Mutants of a minibinder against [ribosomal protein bS18]-alanine N-acetyltransferase

The target is [ribosomal protein bS18]-alanine N-acetyltransferase from Colwelliaceae.

Target sequence: MSKPCLQNFSKSDAETIYAIETASNPFPWSKKTLLSCIGGRYITRQLTVNDVVVGFYVGDLVIDEFTLMEICVHPESQGKGYGQLLLTDFLAMAKQKQVVTCHLEVRSKNIAAQMLYMKNGFIQVHRRTGYYPAAIGYEDAIVMSLSL

Starting minibinder sequence: MTLLAFLEATGGEYFKNRMLRLYDKMVELRRKELRAAGGEVTEASDAEIKAEVAKQSLADAKRFVKRFGGLYKYLLQ

Here is the predicted structure of the unmutated complex.
């Protein structure tokens, strides 16, 4: 029986989190970047199932604006609704912290993620030309926000 | 490179305005913290606050515009 659990992670968890980042992101953050986003104003949460970390997110909280900087589910754990669990936790944290606006950016070709975000109340507010690297050239980012 | 120069060079108007709004909020937060610690917001201390917040905001803006951005495409798999 799986028992998913959301809990804070710290710099001591960085090796485990970085392994998920590199396994799931073809253009991953550097380890240095990941470490720079743990502590202080960042909200960093991991999802465990049977005590195994299967995913995480990094949120940047500035007063009443909350940005989803990174969200990953390990490839071997995908397709089980864990991305929605992570997003639900992000939104619950936003409400707990009395956030007014949530922000994120998503690849223009990632229609499935955009639909998930829209289902949770996000709307497209901008498009950034050539923001993401791709196998050939660059890919646009869709900028989305949610007013709470 | 200054925060404003970076934002003018790399982002559209939406991104620039969001980052400058966040900068202003961070400066005001630092002013409040200084007053709570018993200090005064003077021309000198305000300049120090603005300089430090600008340095942090530039680092954040670079992170936001990095072409190695986040992995949102794997949320639904």
């Amino acid at each position: 029986m799986s028992k998913p659990c959301l809990q804070n992670f710290s710099k001591s968890d960085a090796e485990t989190i970085y392994a998920i980042e590199t396994a799931s992101n073809p253009f991953p953050w550097s380890k240095k970047t990941l470490l720079s986003c743990i502590g202080g104003r960042y909200i960093t949460r991991q999802l465990t199932v049977n005590d195994v970390v299967v995913g995480f997110y990094v949120g940047d909280l500035v007063i009443d604006e909350f940005t989803l900087m990174e969200i990953c589910v390990h490839p071997e754990s995908q397709g089980k609704g864990y991305g929605q669990l992570l997003l639900t936790d992000f939104l619950a944290m936003a409400k707990q912290k009395q956030v007014v606006t949530c922000h994120l950016e998503v690849r223009s070709k990632n229609i499935a993620a955009q639909m998930l975000y829209m289902k949770n109340g996000f709307i497209q507010v901008h498009r950034r030309t050539g923001y993401y690297p791709a196998a050939i050239g660059y890919e646009d980012a869709i900028v989305m926000s949610l007013s709470l | 490179m200054t925060l404003l120069a970076f934002l003018e060079a790399t982002g559209g108007e939406y991104f620039k305005n969001r980052m400058l709004r966040l900068y202003d909020k961070m400066v005001e937060l630092r002013r409040k913290e200084l007053r709570a610690a018993g200090g005064e917001v003077t021309e000198a201390s305000d300049a120090e606050i603005k300089a430090e917040v600008a340095k942090q905001s530039l680092a954040d803006a670079k992170r936001f515009v990095k072409r190695f951005g986040g992995l949102y495409k794997y949320l639904l798999q």

All structures and mutation effects described here are inferred from computational predictions rather than measured.

1. The first mutant combines K25E in binder helix 2 with D60G and R67K in helix 3. The starting design has no reliable placement on the target, so the old residues have no assignable contacts. The mutant ranks worse, and its placement is also uncertain. Glycine may loosen helix 3, but its effect cannot be separated from those of the other mutations. The starting design remains the current lead.

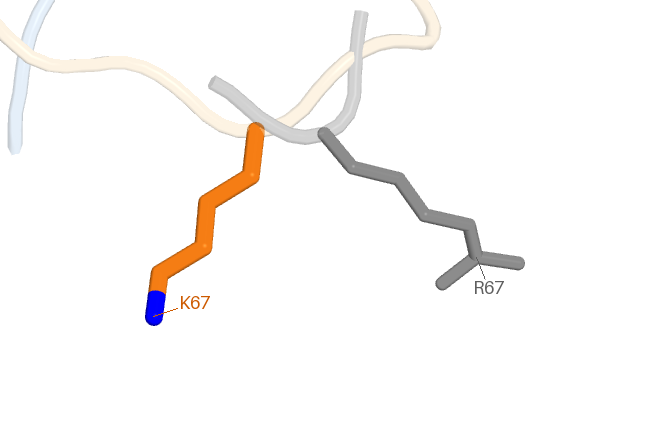
R67K with the old binder laid onto the new pose, the old side chain in gray and the new in orange; target residues are blue in close-ups, but none is near enough to draw here. These views use one predicted model apiece and draw its polar contacts as dashes; only those that persist from model to model count as bonds in the text.

2. L22M and K25E in helix 2 come with L75M in helix 4, all at positions without established target partners. Predicted binding is weaker, and the binder still has no dependable pose. The charge reversal K25E is shared with the first mutant, but neither isolates it.

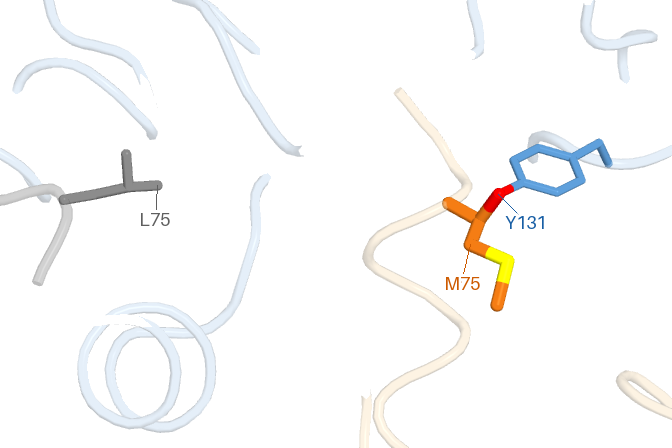
L75M near target Tyr131, with the old binder overlaid on the new pose.

3. This mutant carries R18T in helix 2, F64L in helix 3 and F68Y in the following loop. What the old side chains touch is unknown. It ranks worse than the current lead and does not dock convincingly. Threonine is a poor helix former, which could contribute, but there are no reliable contacts to explain the loss.

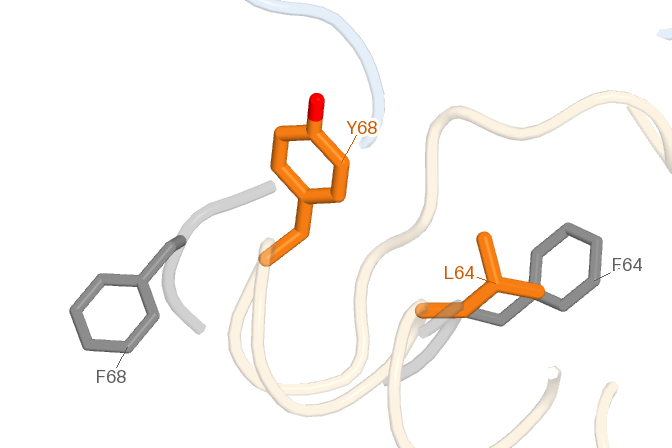
F68Y and F64L with the old binder overlaid on the new pose and no target residue within drawing range.

4. M26L in helix 2 joins L71I and L75V in helix 4, exchanging hydrophobic residues whose contacts are undefined. The ranking is essentially unchanged, and the mutations are not kept. Together, these conservative swaps leave the binder's position unresolved.

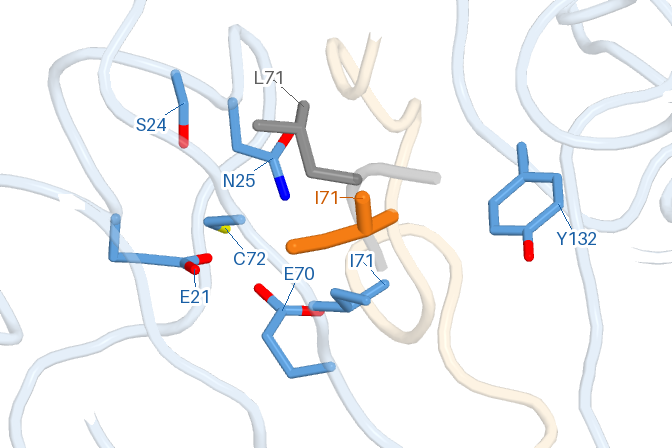
L71I with nearby target residues, including Asn25, Glu70 and Tyr132.

5. R18Q alone replaces a helix 2 arginine, which has no assignable partner, with a neutral polar side chain. The result is weaker predicted binding. The loss belongs to this mutation, but with neither design placed reliably, its structural cause is unclear.

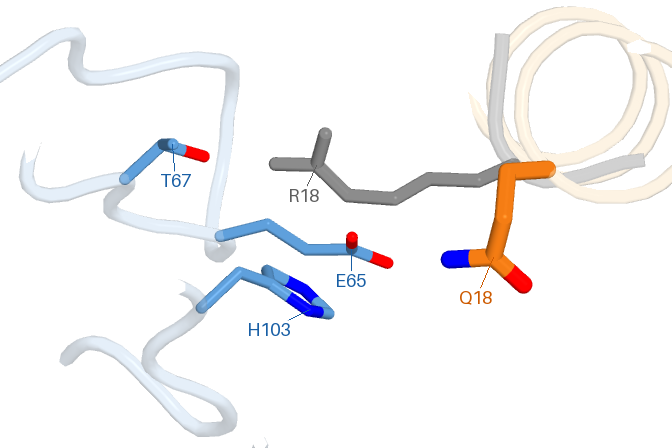
R18Q with target Glu65, Thr67 and His103.

6. R21M and L22A in helix 2 accompany R67K in helix 3. None of the original residues has a defined contact. Against the current lead, the mutant ranks worse, and its docking stays ambiguous. The lost charge at binder position 21, the smaller side chain at 22 or the switch to lysine at 67 could each be responsible.

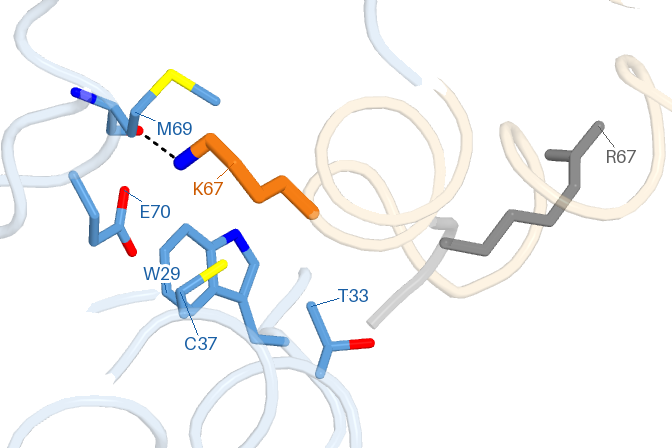
R67K among target Trp29, Thr33, Cys37, Met69 and Glu70, with the old binder overlaid on the new pose.

7. Q56W in helix 3 is combined with L71N and L76F in helix 4, again with no known contacts for the old residues. Predicted binding weakens. Two added aromatic rings and a polar replacement for leucine produce no settled pose, so the cause remains open.

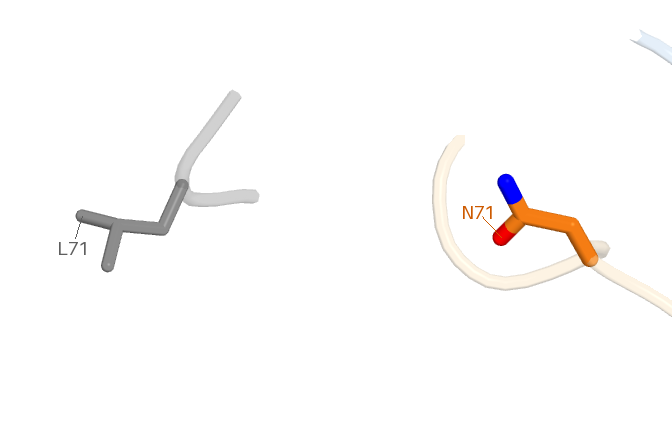
L71N with the old binder overlaid on the new pose and no target residue close enough to show.

8. V65A trims a helix 3 side chain that has no established target partner. The mutant ranks about level with the current lead and is not carried forward. Alanine generally suits a helix better than valine, but any such benefit is too small to fix the binder's placement.

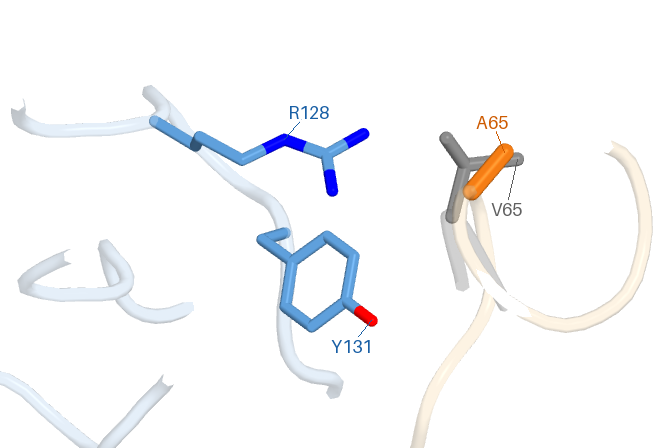
V65A with target Arg128 and Tyr131.

9. F15L and R18L in helix 2, with Q77L at the C terminus, put leucine at three positions whose contacts are unknown. This combination ranks worse. The prediction offers no trustworthy interface to explain why, and the starting design is still the current lead.

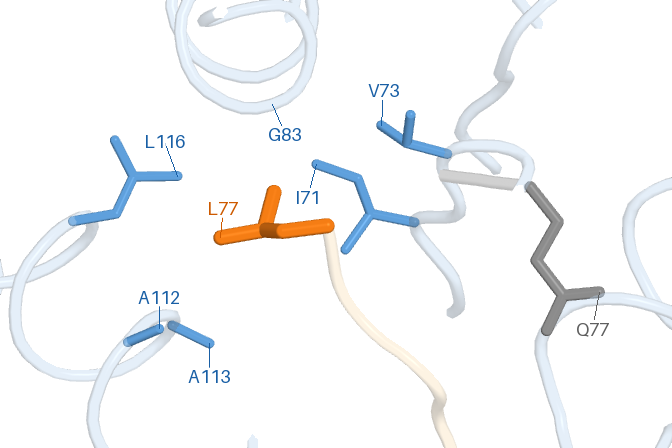
Q77L near target residues including Ile71, Val73 and Leu116, with the old binder overlaid on the new pose.

10. G12D adds an acidic side chain in the loop before helix 2, where the glycine has no assignable contact. Predicted binding is far stronger, and the binder now takes a well-defined pose. Binder Asp12 hydrogen bonds to target His126, and it lies against target Arg128 and forms a salt bridge with it. A short carboxylate suits this basic patch and probably anchors the loop in a way that glycine cannot. The G12D mutant becomes the current lead.

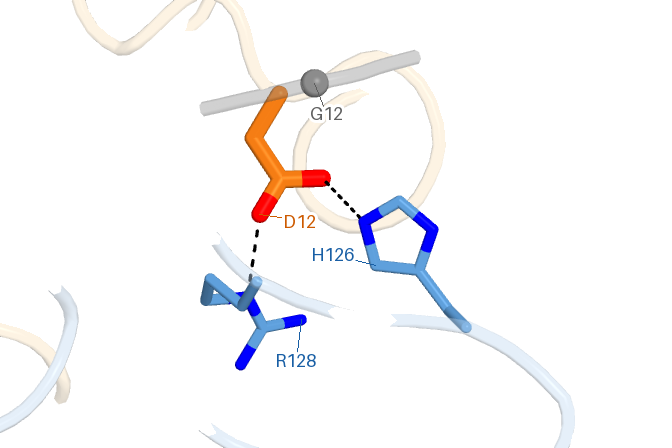
G12D with target His126 and Arg128.

11. F15W enlarges a helix 2 ring that rests against target Arg128. The mutant ranks worse than the current lead. Trp15 still meets that arginine, and binder Lys25 gains contact with target Ile63. However, binder Phe64 loses its backbone hydrogen bond to target Tyr131, and binder Phe68 leaves target Trp29. Binder Arg63 also moves away from the like charge of target Arg41. The larger ring may shift the binder enough to disturb distant contacts, outweighing the gains. Phe15 stays.

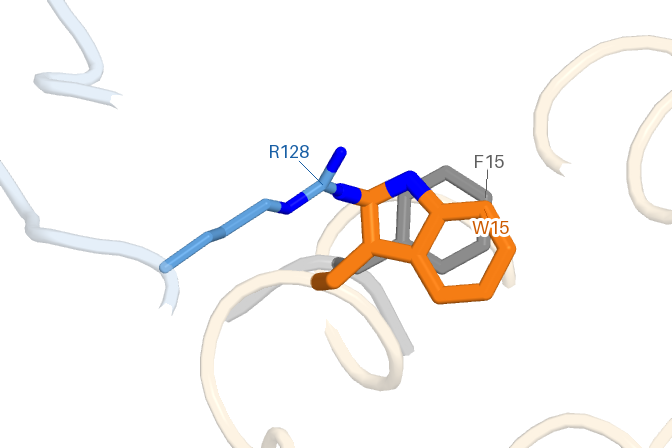
F15W beside target Arg128.

12. L71R changes a helix 4 leucine that touches target Gly130 and Tyr138 and shares a backbone-to-backbone hydrogen bond with that glycine. Predicted binding is about the same. Arg71 preserves these contacts and adds a hydrogen bond to the backbone of target Thr129. The swap is probably tolerated because the existing bond uses the main chain and arginine's aliphatic stem can stand in for leucine. The current lead keeps Leu71.

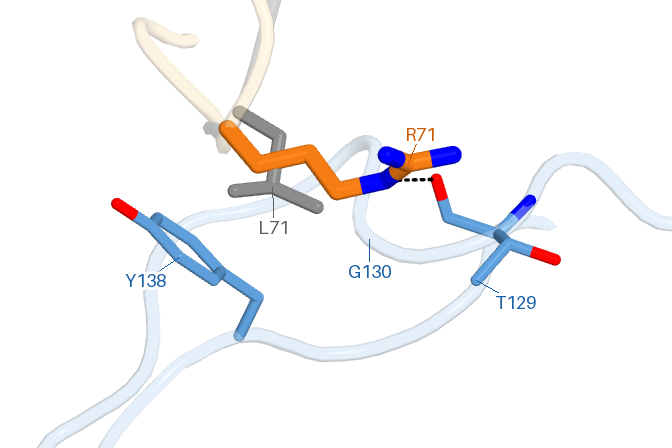
L71R with target Thr129, Gly130 and Tyr138.

13. D12Y replaces the loop aspartate that hydrogen bonds to target His126 and pairs with target Arg128. The mutant ranks far worse, and the binder no longer has a reliable placement. Tyrosine is bulky and cannot supply the salt bridge. Since neither glycine nor tyrosine supports a clear pose, this position appears to favor a compact, negatively charged side chain. Asp12 is retained.

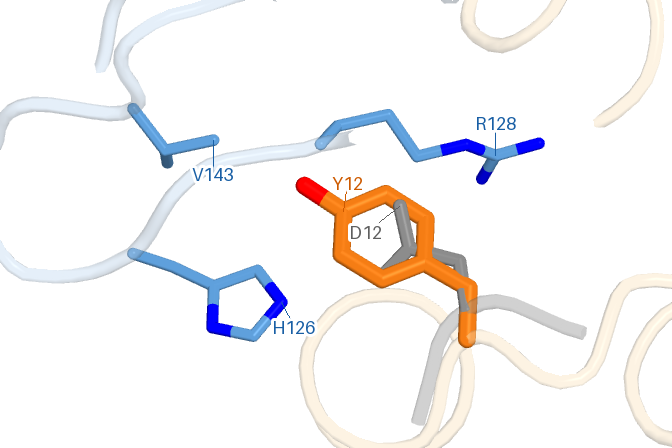
D12Y with target His126, Arg128 and Val143.

14. Y14L in helix 2 comes with F64R and K66Y in helix 3. In the current lead, Tyr14 lies against target Val125, His126 and Val143. Binder Phe64 touches target Glu105 and Tyr131, with a backbone hydrogen bond to the latter, and binder Lys66 sits near the like charge of target Lys32. Predicted binding is weaker. Leu14 reaches only target His126, and Tyr66 has no persistent contact. Arg64 keeps the backbone bond, forms a salt bridge with target Asp60, hydrogen bonds to target Thr67 and touches target Met69, but it approaches the positive target Arg41. Binder Asp12 loses its hydrogen bond to target His126, while binder Leu71 loses its bond to target Gly130 and its contact with target Tyr138. Reduced packing at position 14 and repulsion at 64 are both plausible causes, though neither is isolated. The current lead stands.

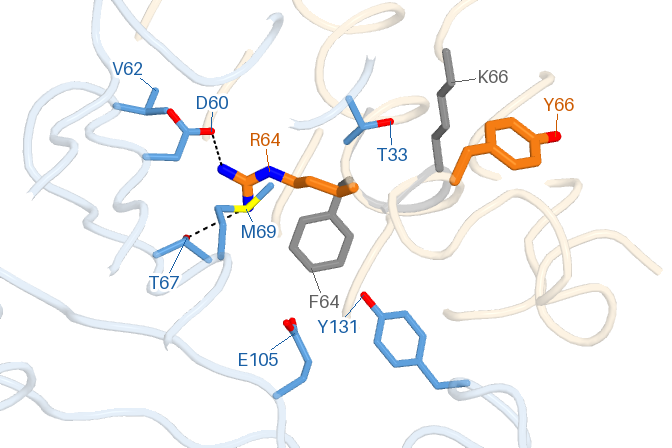
F64R and K66Y with target residues including Thr33, Asp60, Thr67, Met69 and Tyr131.

15. R18F replaces a helix 2 arginine that forms a salt bridge with target Glu65, hydrogen bonds to target Thr67 and leans on target His103. The mutant ranks better. Phe18 keeps only the histidine contact, while binder Lys25 now lies against target Glu65 and binder Arg63 hydrogen bonds to target Ser36. An aromatic ring may fit against the histidine well enough to outweigh the lost polar bonds, without the cost of burying a charge. Removing the charge may not suffice, since glutamine alone ranks worse here, as do combinations containing threonine or leucine, although those mutants all lack Asp12 and a defined pose. The current lead now carries G12D and R18F.

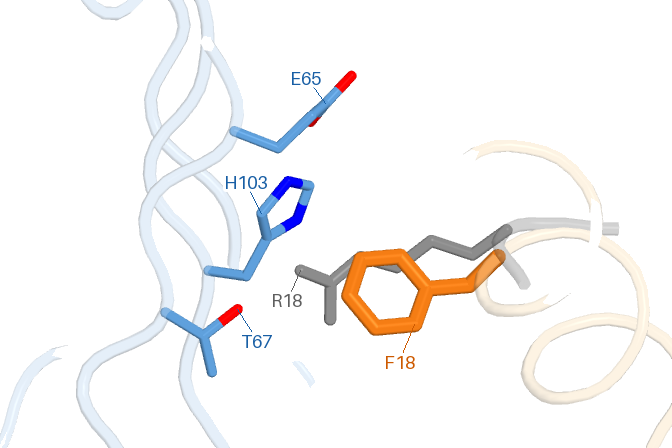
R18F with target Glu65, Thr67 and His103.

16. L22W, R67Y and Y72S alter helices 2, 3 and 4, respectively. Binder Leu22 touches target Val62 and Glu65, and binder Tyr72 rests on target Arg128 and Tyr131. Binder Arg67 lies against target Trp29 and Met69, forms a salt bridge with target Glu105, and hydrogen bonds to the target's Met69 backbone and Tyr131. Predicted binding is far weaker, and the pose becomes uncertain. Crowding at position 22, loss of the arginine's polar network and removal of the ring at 72 could all contribute. None of the mutations is kept.

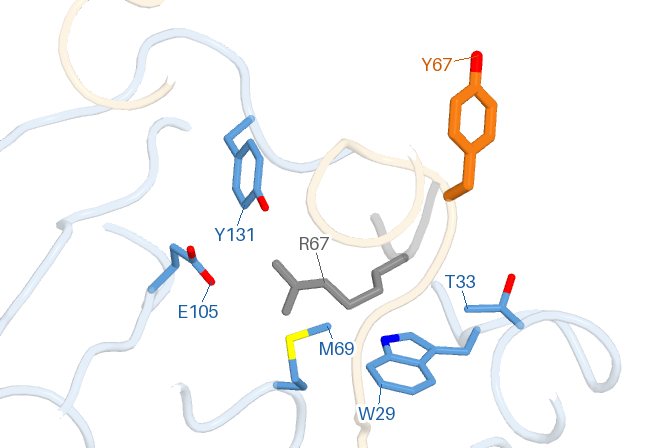
R67Y with target Trp29, Thr33, Met69, Glu105 and Tyr131, the mutant overlaid on the earlier design's pose.

17. Y72E alone changes the helix 4 tyrosine that rests on target Arg128 and Tyr131. It ranks far worse than the current lead. Glu72 finds no lasting partner, even though the tyrosine it replaces lies beside an arginine. Neighboring binder Leu71 loses its backbone bond to target Gly130 and its packing against target Gly130 and Tyr138. Binder Arg67 gains a backbone hydrogen bond to target Trp29 and binder Lys73 meets target Tyr138, but these do not compensate. The ring probably holds helix 4 against this target loop, which would also fit the result for the mutant containing Y72S. Tyr72 stays.

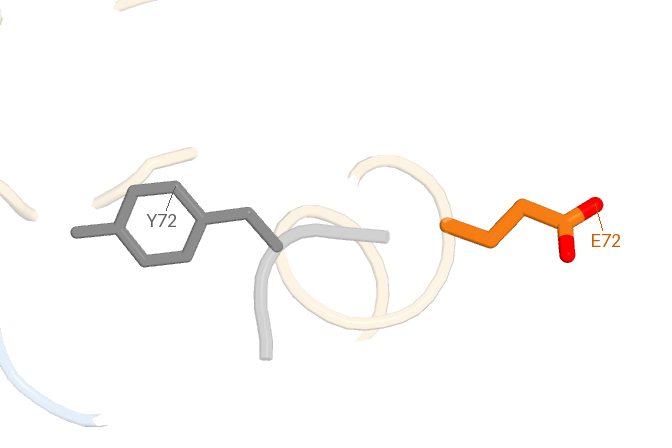
Y72E with the old binder overlaid on the new pose and no target residue near enough to draw.

18. L29A in helix 2 is combined with F64Y and K66L in helix 3. In the current lead, Leu29 contacts target Ile63, and Lys66 only grazes target Thr33. Binder Phe64 now lies against target Thr67 and Met69, with its backbone hydrogen bond to target Tyr131. Predicted binding is stronger. Tyr64 preserves those contacts and also reaches target Asp60, hydrogen bonding to it. Ala29 just brushes target Ile63, and Leu66 has no consistent partner. New packing joins binder Lys25 to target Ile63, binder Arg63 to target Met69 and binder Phe68 to target Glu70. Binder Arg63 also leaves the like charge of target Arg41, while binder Asp12 loses its packing against target Arg128 but keeps the salt bridge. Tyrosine plausibly helps by keeping the ring that leucine lacks and engaging the target aspartate without arginine's positive charge, but no mutant isolates its contribution. All three mutations enter the current lead.

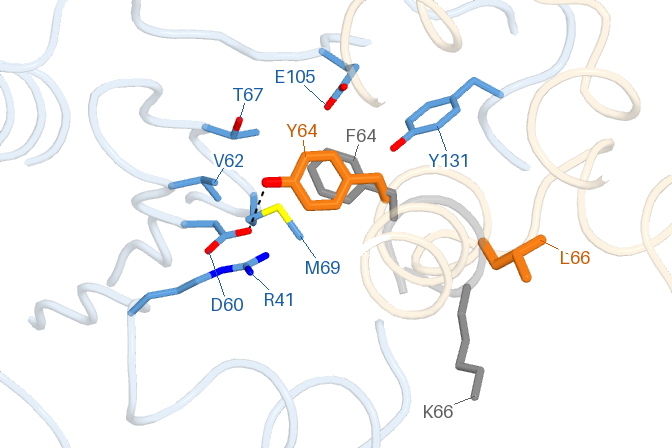
F64Y and K66L with target residues including Arg41, Asp60, Thr67, Met69 and Tyr131.

The best design overall is mutant 18, which carries G12D, R18F, L29A, F64Y and K66L. It ranks far better than the starting design, and its interface is predicted with confidence.

Final sequence: MTLLAFLEATGDEYFKNFMLRLYDKMVEARRKELRAAGGEVTEASDAEIKAEVAKQSLADAKRYVLRFGGLYKYLLQ

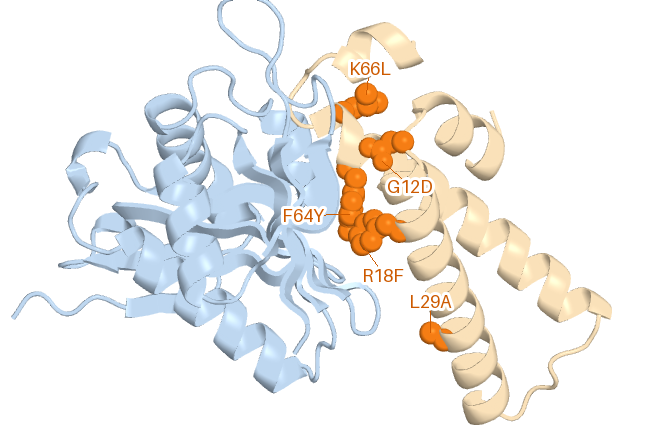
The whole final complex, with the target in pale blue, the binder in pale orange and the side chains that differ from the start as orange spheres.

Against this target, the predictions most clearly favor a short acidic side chain at binder position 12, facing target His126 and Arg128, with aromatic residues around it. Binder Tyr72 covers target Arg128 and Tyr131, binder Phe15 also meets that arginine, and binder Phe18 rests on target His103. Single mutations support each of these choices. Binder Tyr14, against target Val125 and His126, has support only from its contacts and a combined mutant. Binder position 71 bonds to target Gly130 through the backbone and accepts either leucine or arginine.

The rest of the modelled interface is less directly tested. Binder Tyr64 offers a ring to target Thr67 and Met69 and a hydrogen bond to target Asp60. Binder Arg67 links target Trp29, Met69, Glu105 and Tyr131, and binder Phe68 sits among the target's Trp29, Tyr131 and Tyr132 rings. Binder Asp60 pairs with target Arg41, and binder Arg63 hydrogen bonds to target Ser36 and Tyr42. Along binder helix 2, hydrophobic Leu22 and Met26 cover the patch around target Val62 and Ile63, while basic Arg21 and Lys25 complement the acidic patch of target Asp64 and Glu65.

The predictions disfavor glycine or tyrosine at binder position 12, tryptophan at 15 and glutamate at 72, as well as the joint substitution L22W, R67Y and Y72S. They do not reward every added hydrogen bond or salt bridge, and they tend to favor side chains that suit their own patch while leaving the rest of the interface seated.